An exposed β-strand edge poses a twofold chemical problem: its backbone offers hydrogen bonds only to a partner in the proper alignment, and the side chains around it mix nonpolar surface with charge. The target here, an acyl-CoA thioester hydrolase from Fusobacteriota, presents such a strand beside a helix. All structures are computer models, and all effects on binding are predicted from them rather than measured.

Target sequence: MNKNCHTIDHRVYYNETDQMGRVYHSNYVIWMEKGRTEFIRTKKISYKSLEEDGIFLPVSDIDIKFLKAIEYDMEIKIKTILIDINRIKVKFRYEFYDKDMQILFGIGNTTNIFVDKDGIPKRVQKELMEKIRS

Starting minibinder: MLRLTFEKNGYKIYARIRPSPDNPSHVRIRFDFVPPKKGKLKKIMSLEMPPEDLDGVDRFIAVFLGRR

Predicted starting complex, target first:
């Protein structure tokens, strides 16, 4: 039913926080990477397998709104949503919730561009696009 | 609006900071990353946060440029 989204769990460790116990905001980038990595695995694809085929998916655009602080030892849910895909790019939305999905901590978005090993944009085969879309 | 230009990891970076139009207690920061070689992917980062959280932005840039 929700083939276009995938949710992962994460416990916030001390090394992700400052001495006041608040999360360094840069960890959102890492959490979004984890989220889209696991989303892609639900399509029976791994980033490693794509890269072995010469296909890379760097982020071209990222935006993040920080709504409420995330703190040490919280359990959070990271929901990754496929917003759009074509043969050139993939757009993801990310929502960061508490363990009960009651509090929204933040919202992120990425645009990922298909590139070759030299970082030059490329158009991928339709079959790959359809597999991610499925 | 505050504007800054600097370089990191071979990227020329243009930063713009302004009050958030949607939330008056927040700032919006946009970074445009121009790659060192033609044909390489240009990158954009936009953040919306309370102004007191700006201390971590340099680390944010480093993490973003070091990841895929």
């Amino acid at each position: 039913m929700n083939k276009n989204c995938h949710t992962i769990d994460h416990r916030v460790y001390y090394n992700e926080t400052d001495q006041m116990g608040r999360v360094y905001h840069s960890n959102y980038v890492i959490w979004m990477e984890k989220g889209r990595t696991e989303f892609i695995r639900t399509k029976k694809i791994s980033y490693k397998s794509l890269e072995e085929d010469g296909i890379f998916l760097p982020v071209s655009d990222i935006d993040i709104k920080f709504l409420k602080a995330i703190e040490y030892d919280m359990e959070i849910k990271i929901k990754t949503i496929l917003i759009d895909i074509n043969r050139i790019k993939v757009k993801f939305r990310y929502e960061f919730y508490d363990k009960d999905m009651q509090i929204l901590f933040g919202i992120g978005n990425t645009t990922n561009i298909f590139v070759d090993k030299d970082g030059i944009p490329k158009r991928v085969q339709k079959e790959l696009m359809e597999k991610i879309r499925s | 609006m505050l504007r800054l230009t600097f370089e990191k990891n071979g990227y020329k970076i243009y930063a713009r900071i302004r009050p958030s139009p949607d939330n008056p207690s927040h700032v919006r920061i946009r970074f445009d990353f121009v790659p060192p070689k033609k044909g390489k992917l240009k990158k954009i980062m936009s953040l919306e946060m309370p102004p007191e959280d700006l201390d971590g932005v340099d680390r944010f840039i480093a993490v973003f440029l070091g990841r895929r």

The binder's fourth strand pairs with target residues Ser60 to Phe66, while its helix lies against the target helix bearing His25 to Glu33. Each mutant is made from, and compared with, the best binder so far, called the parent.

## Mutant 1: position 60

Once Phe60 to Ile is introduced, binding is expected to increase greatly. At this helix position, isoleucine keeps contact with target His25, Ser26 and Phe66 but gives up target Val29 and Ile64. Fewer contacts do not explain a gain, though the smaller nonpolar side chain may fit more comfortably. This mutant becomes the parent.

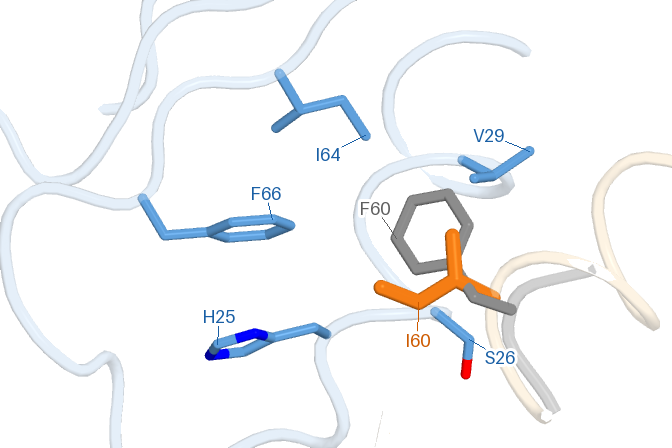
Phe60 to Ile, with the old side chain gray, the new one orange, and target His25, Ser26, Val29, Ile64 and Phe66 blue. Here and below, any dashes link polar atoms that lie close in one sampled model; the text goes by what most predictions agree on, which may be fewer bonds.

## Mutant 2: positions 44 and 67

Against the parent, Ile44 to Leu with Arg67 to Tyr likely loses heavily on binding. Binder Ile44 pairs with the backbone of target Ser60 and Ile62, and binder Arg67 forms a salt bridge with target Glu33 that tyrosine cannot replace. The mutant cannot be placed reliably on the target, and neither substitution can be singled out.

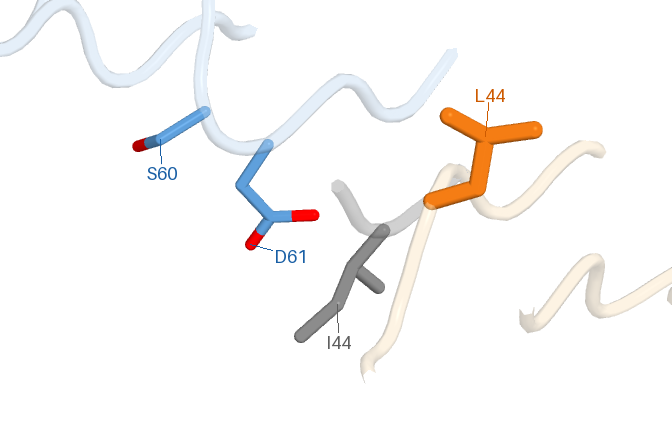
Ile44 to Leu beside target Ser60 and Asp61.

## Mutant 3: positions 36 and 46

Pro36 to Phe with Ser46 to Lys looks like an improvement in predicted binding. Loop position 36 makes no lasting target contact before or after. Lysine, like serine, pairs with the backbone of target Ile62 and Ile64 and rests against target Asp63. Opposite charges may help there, although no salt bridge appears. Both substitutions are carried forward.

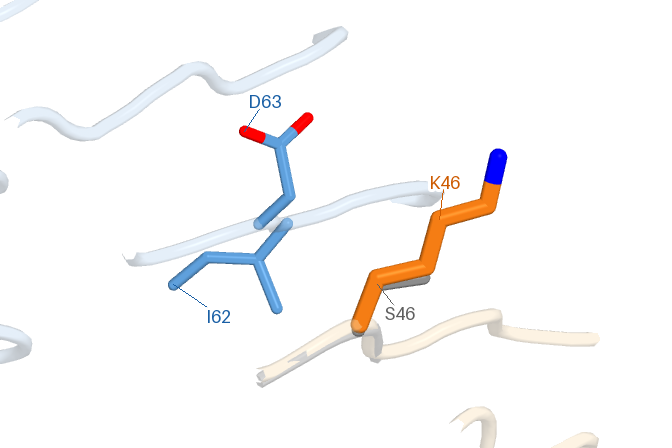
Ser46 to Lys beside target Ile62 and Asp63.

## Mutant 4: position 49

With Met49 to Leu, binding is expected to stay level. Either side chain reaches from the fourth strand to target Phe66, suggesting that both supply adequate nonpolar surface. The parent keeps methionine.

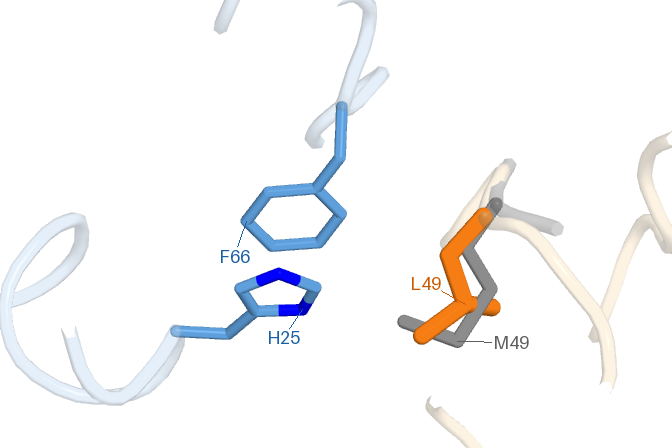
Met49 to Leu beside target His25 and Phe66.

## Mutant 5: positions 60 and 67

Ile60 to Asn with Arg67 to Asp likely loses to the parent by a wide margin. The polar asparagine no longer touches target Phe66. The aspartate finds a salt bridge with target Arg36 but puts negative charge beside target Glu33, where there had been attraction. Either change could be responsible.

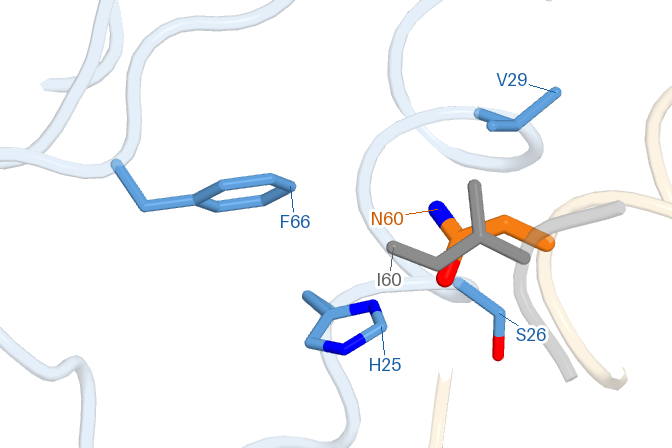
Ile60 to Asn among target His25, Ser26, Val29 and Phe66.

## Mutant 6: positions 26 and 45

His26 to Ile with Met45 to Lys looks like a large step backward in predicted binding. In the parent, the loop histidine only grazes target Phe66, while the methionine lies against target Ile62. A charge beside that nonpolar residue is plausibly costly, but the mutant yields no dependable complex to inspect.

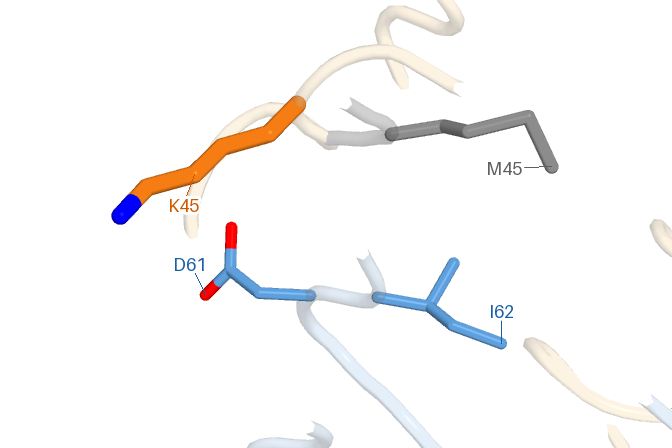
Met45 to Lys beside target Asp61 and Ile62.

## Mutant 7: positions 41 and 48

Once Leu41 to Met and Glu48 to Asp are made, binding is expected to increase. The loop methionine keeps contact with target Ser60 and trades target Pro58 for Ile113. The aspartate preserves backbone pairing with target Ile64 and Phe66, and binder Asp22 gains a salt bridge with target Lys65. The credit cannot be divided, and both substitutions enter the parent.

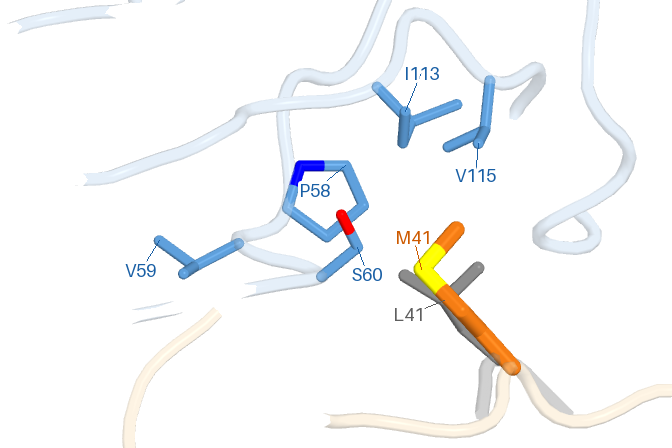
Leu41 to Met near target Pro58, Ser60 and Ile113.

## Mutant 8: positions 25 and 63

Against the parent, Ser25 to Lys with Val63 to Thr likely ties on binding. Neither residue at loop position 25 engages the target. Threonine, similar in shape to valine, retains the helix's contacts with target Ser26, Val29 and Ile30. The parent is unchanged.

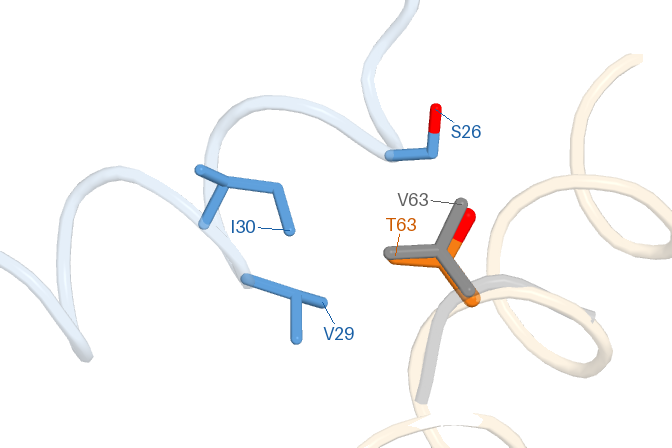
Val63 to Thr against target Ser26, Val29 and Ile30.

## Mutant 9: positions 55 and 58

Asp55 to Pro with Asp58 to Pro looks neutral in the prediction. Neither helix position has a persistent target contact. Proline often disrupts helices, but it may be tolerated this near the helix's beginning. Neither substitution is kept.

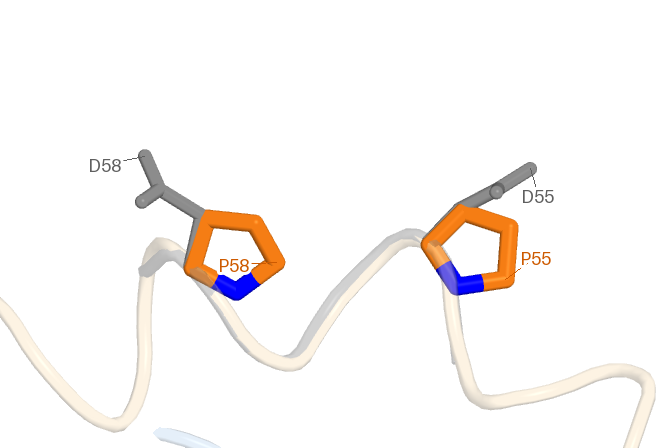
Asp55 to Pro and Asp58 to Pro, with no target residue near enough to draw.

## Mutant 10: position 55

With Asp55 to Pro alone, binding is expected to match the parent's. The position still makes no steady contact, and the result argues against two large opposing effects in the preceding pair. Aspartate stays.

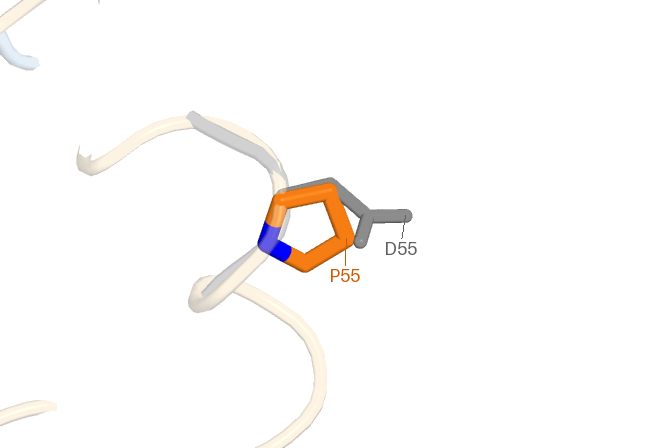
Asp55 to Pro, with no target residue near enough to draw.

## Mutant 11: positions 28, 50 and 59

The combination of Arg28 to Gln, Pro50 to Leu and Arg59 to Leu likely ties with the parent. Glutamine removes a positive charge near target Lys65. However, binder Leu59 lacks arginine's contact with target Tyr24 and its hydrogen bond to target Ser26, and binder positions 50 and 60 lose touch with target Phe66. Gains and losses may cancel, and the parent stands.

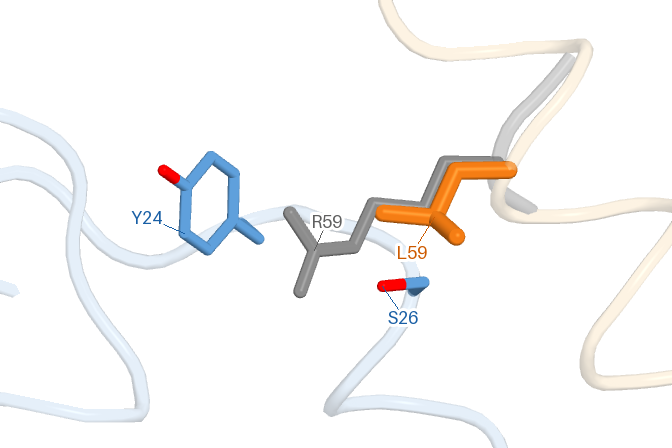
Arg59 to Leu beside target Tyr24 and Ser26.

## Mutant 12: positions 33, 50 and 63

Together, Phe33 to Leu, Pro50 to Lys and Val63 to Thr look like an improvement in predicted binding. Neither the third-strand leucine nor the loop lysine holds a target contact, and threonine keeps valine's partners, as in the neutral mutant 8. Binder Leu47 regains contact with target Phe66, so an indirect adjustment of packing is possible, but the cause is unresolved. All three are carried forward.

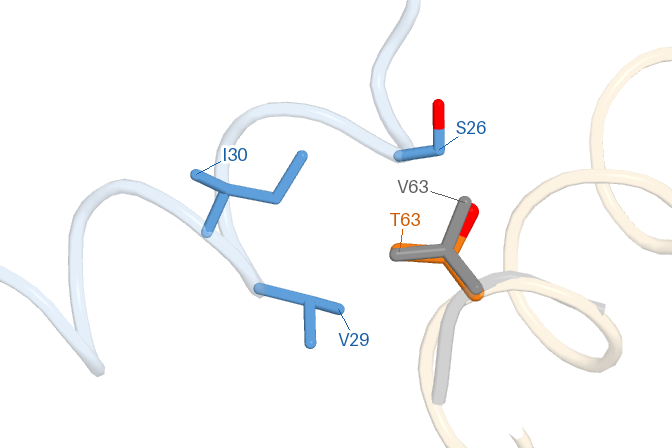
Val63 to Thr against target Ser26, Val29 and Ile30.

## Mutant 13: positions 44, 60 and 67

Once Ile44 to Val, Ile60 to Lys and Arg67 to Glu are combined, binding is expected to fall sharply. Valine preserves the strand pairing, but lysine loses target Phe66. Glutamate reaches target Val29 and Val59 and bridges to target Arg36, yet sits near the like-charged target Glu33. As in mutant 5, the new salt bridge apparently cannot offset the losses.

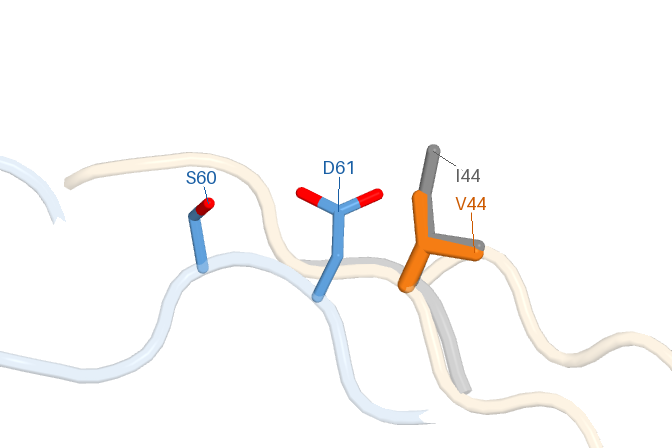
Ile44 to Val beside target Ser60 and Asp61.

## Mutant 14: positions 48 and 63

Against the parent, Asp48 to Ile with Thr63 to His likely loses heavily. Both positions keep their partners, but binder Asp22 loses its salt bridge with target Lys65, and binder Leu47 leaves target Phe66. The bulkier histidine may crowd the target helix, or the acid beside target Lys65 may be missed.

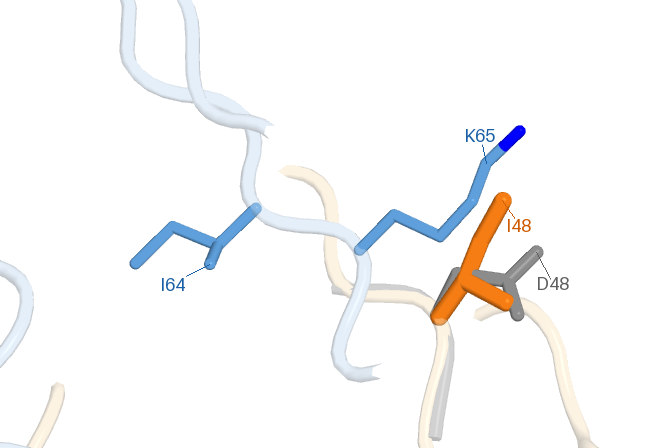
Asp48 to Ile beside target Ile64 and Lys65.

## Mutant 15: position 64

Phe64 to Lys looks like a major setback in predicted binding. The ring extends from the binder's helix onto target Val59 and Ile62, whereas lysine merely brushes target Val29. Binder Thr63 also loses target Ile30, and binder Arg67 its bridge to target Glu33. This nonpolar patch appears to suit a charged side chain poorly.

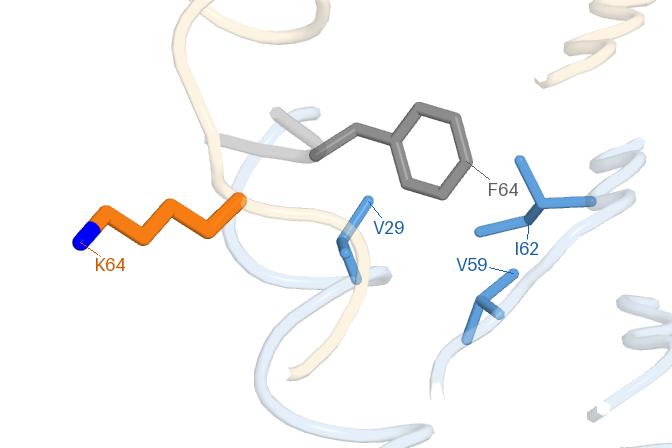
Phe64 to Lys near target Val29, Val59 and Ile62.

## Mutant 16: positions 28 and 47

With Arg28 to Tyr and Leu47 to Arg, binding is expected to decrease greatly. The parent's Arg28 now forms a salt bridge with target Asp63, and its Leu47 covers target Ile64 and Phe66. Breaking the bridge or burying a charge could each be harmful, but no reliable bound arrangement emerges to distinguish them.

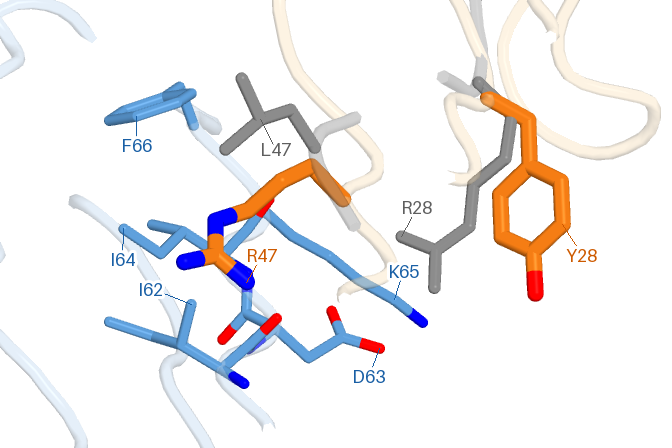
Leu47 to Arg and Arg28 to Tyr, laid onto the parent's pose beside target Ile62 to Phe66.

## Mutant 17: positions 28 and 64

Arg28 to Met with Phe64 to Met likely loses to the parent on binding. The bridge to target Asp63 disappears, and binder Met64 reaches target Ile62 but not Val59. Binder Leu47 and Ile60 both withdraw from target Phe66. The decline is milder than in mutant 15, perhaps because methionine partly replaces the ring's nonpolar surface.

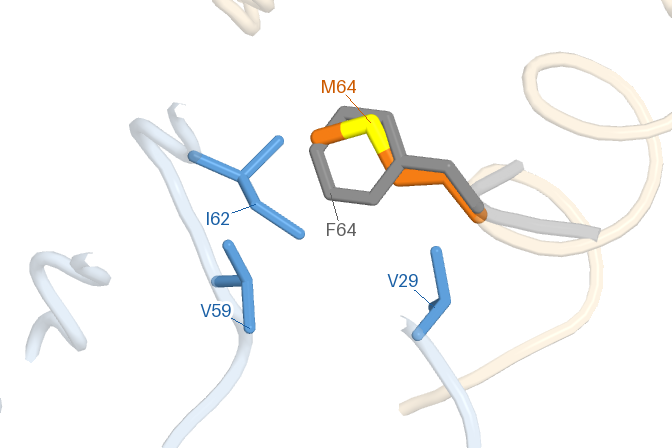
Phe64 to Met near target Val29, Val59 and Ile62.

## Mutant 18: position 53

Asp53 to Asn looks like an even trade in the prediction. Both helix residues rest against target His25, suggesting that the charge matters little. The parent keeps aspartate.

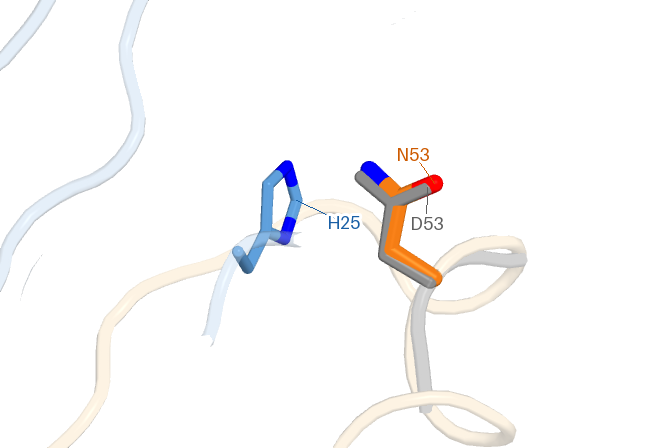
Asp53 to Asn beside target His25.

## What the target asks of a binder

The best design is mutant 12, predicted to bind far better than the starting minibinder, with a confidently modelled interface. It carries Phe33 to Leu, Pro36 to Phe, Leu41 to Met, Ser46 to Lys, Glu48 to Asp, Pro50 to Lys, Phe60 to Ile and Val63 to Thr.

Final sequence: MLRLTFEKNGYKIYARIRPSPDNPSHVRIRFDLVPFKKGKMKKIMKLDMKPEDLDGVDRIIATFLGRR

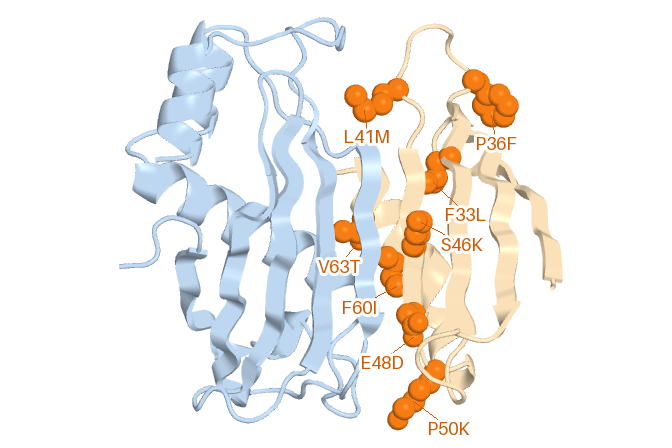
The final complex, with the target pale blue, the binder pale orange and the substituted side chains as orange spheres.

The predictions favor a binder strand whose positions 44, 46 and 48 pair with the target's backbone, with nonpolar residues at 45, 47 and 49 covering target Ile62, Ile64 and Phe66. On the binder's helix, they favor isoleucine over phenylalanine at 60, compact valine or threonine at 63, and phenylalanine at 64 against target Val59 and Ile62. Around this core, they favor complementary charges: binder Arg67 near target Glu33, binder Arg28 and Lys46 near target Asp63, and binder Asp22 and Asp48 near target Lys65.

The clearest thing to avoid is lysine at binder position 64. The predictions also disfavor charge at 45 or 47, a polar residue at 60, bulk at 63 and an acid at 67, although each of these cautions rests on mutants with several substitutions.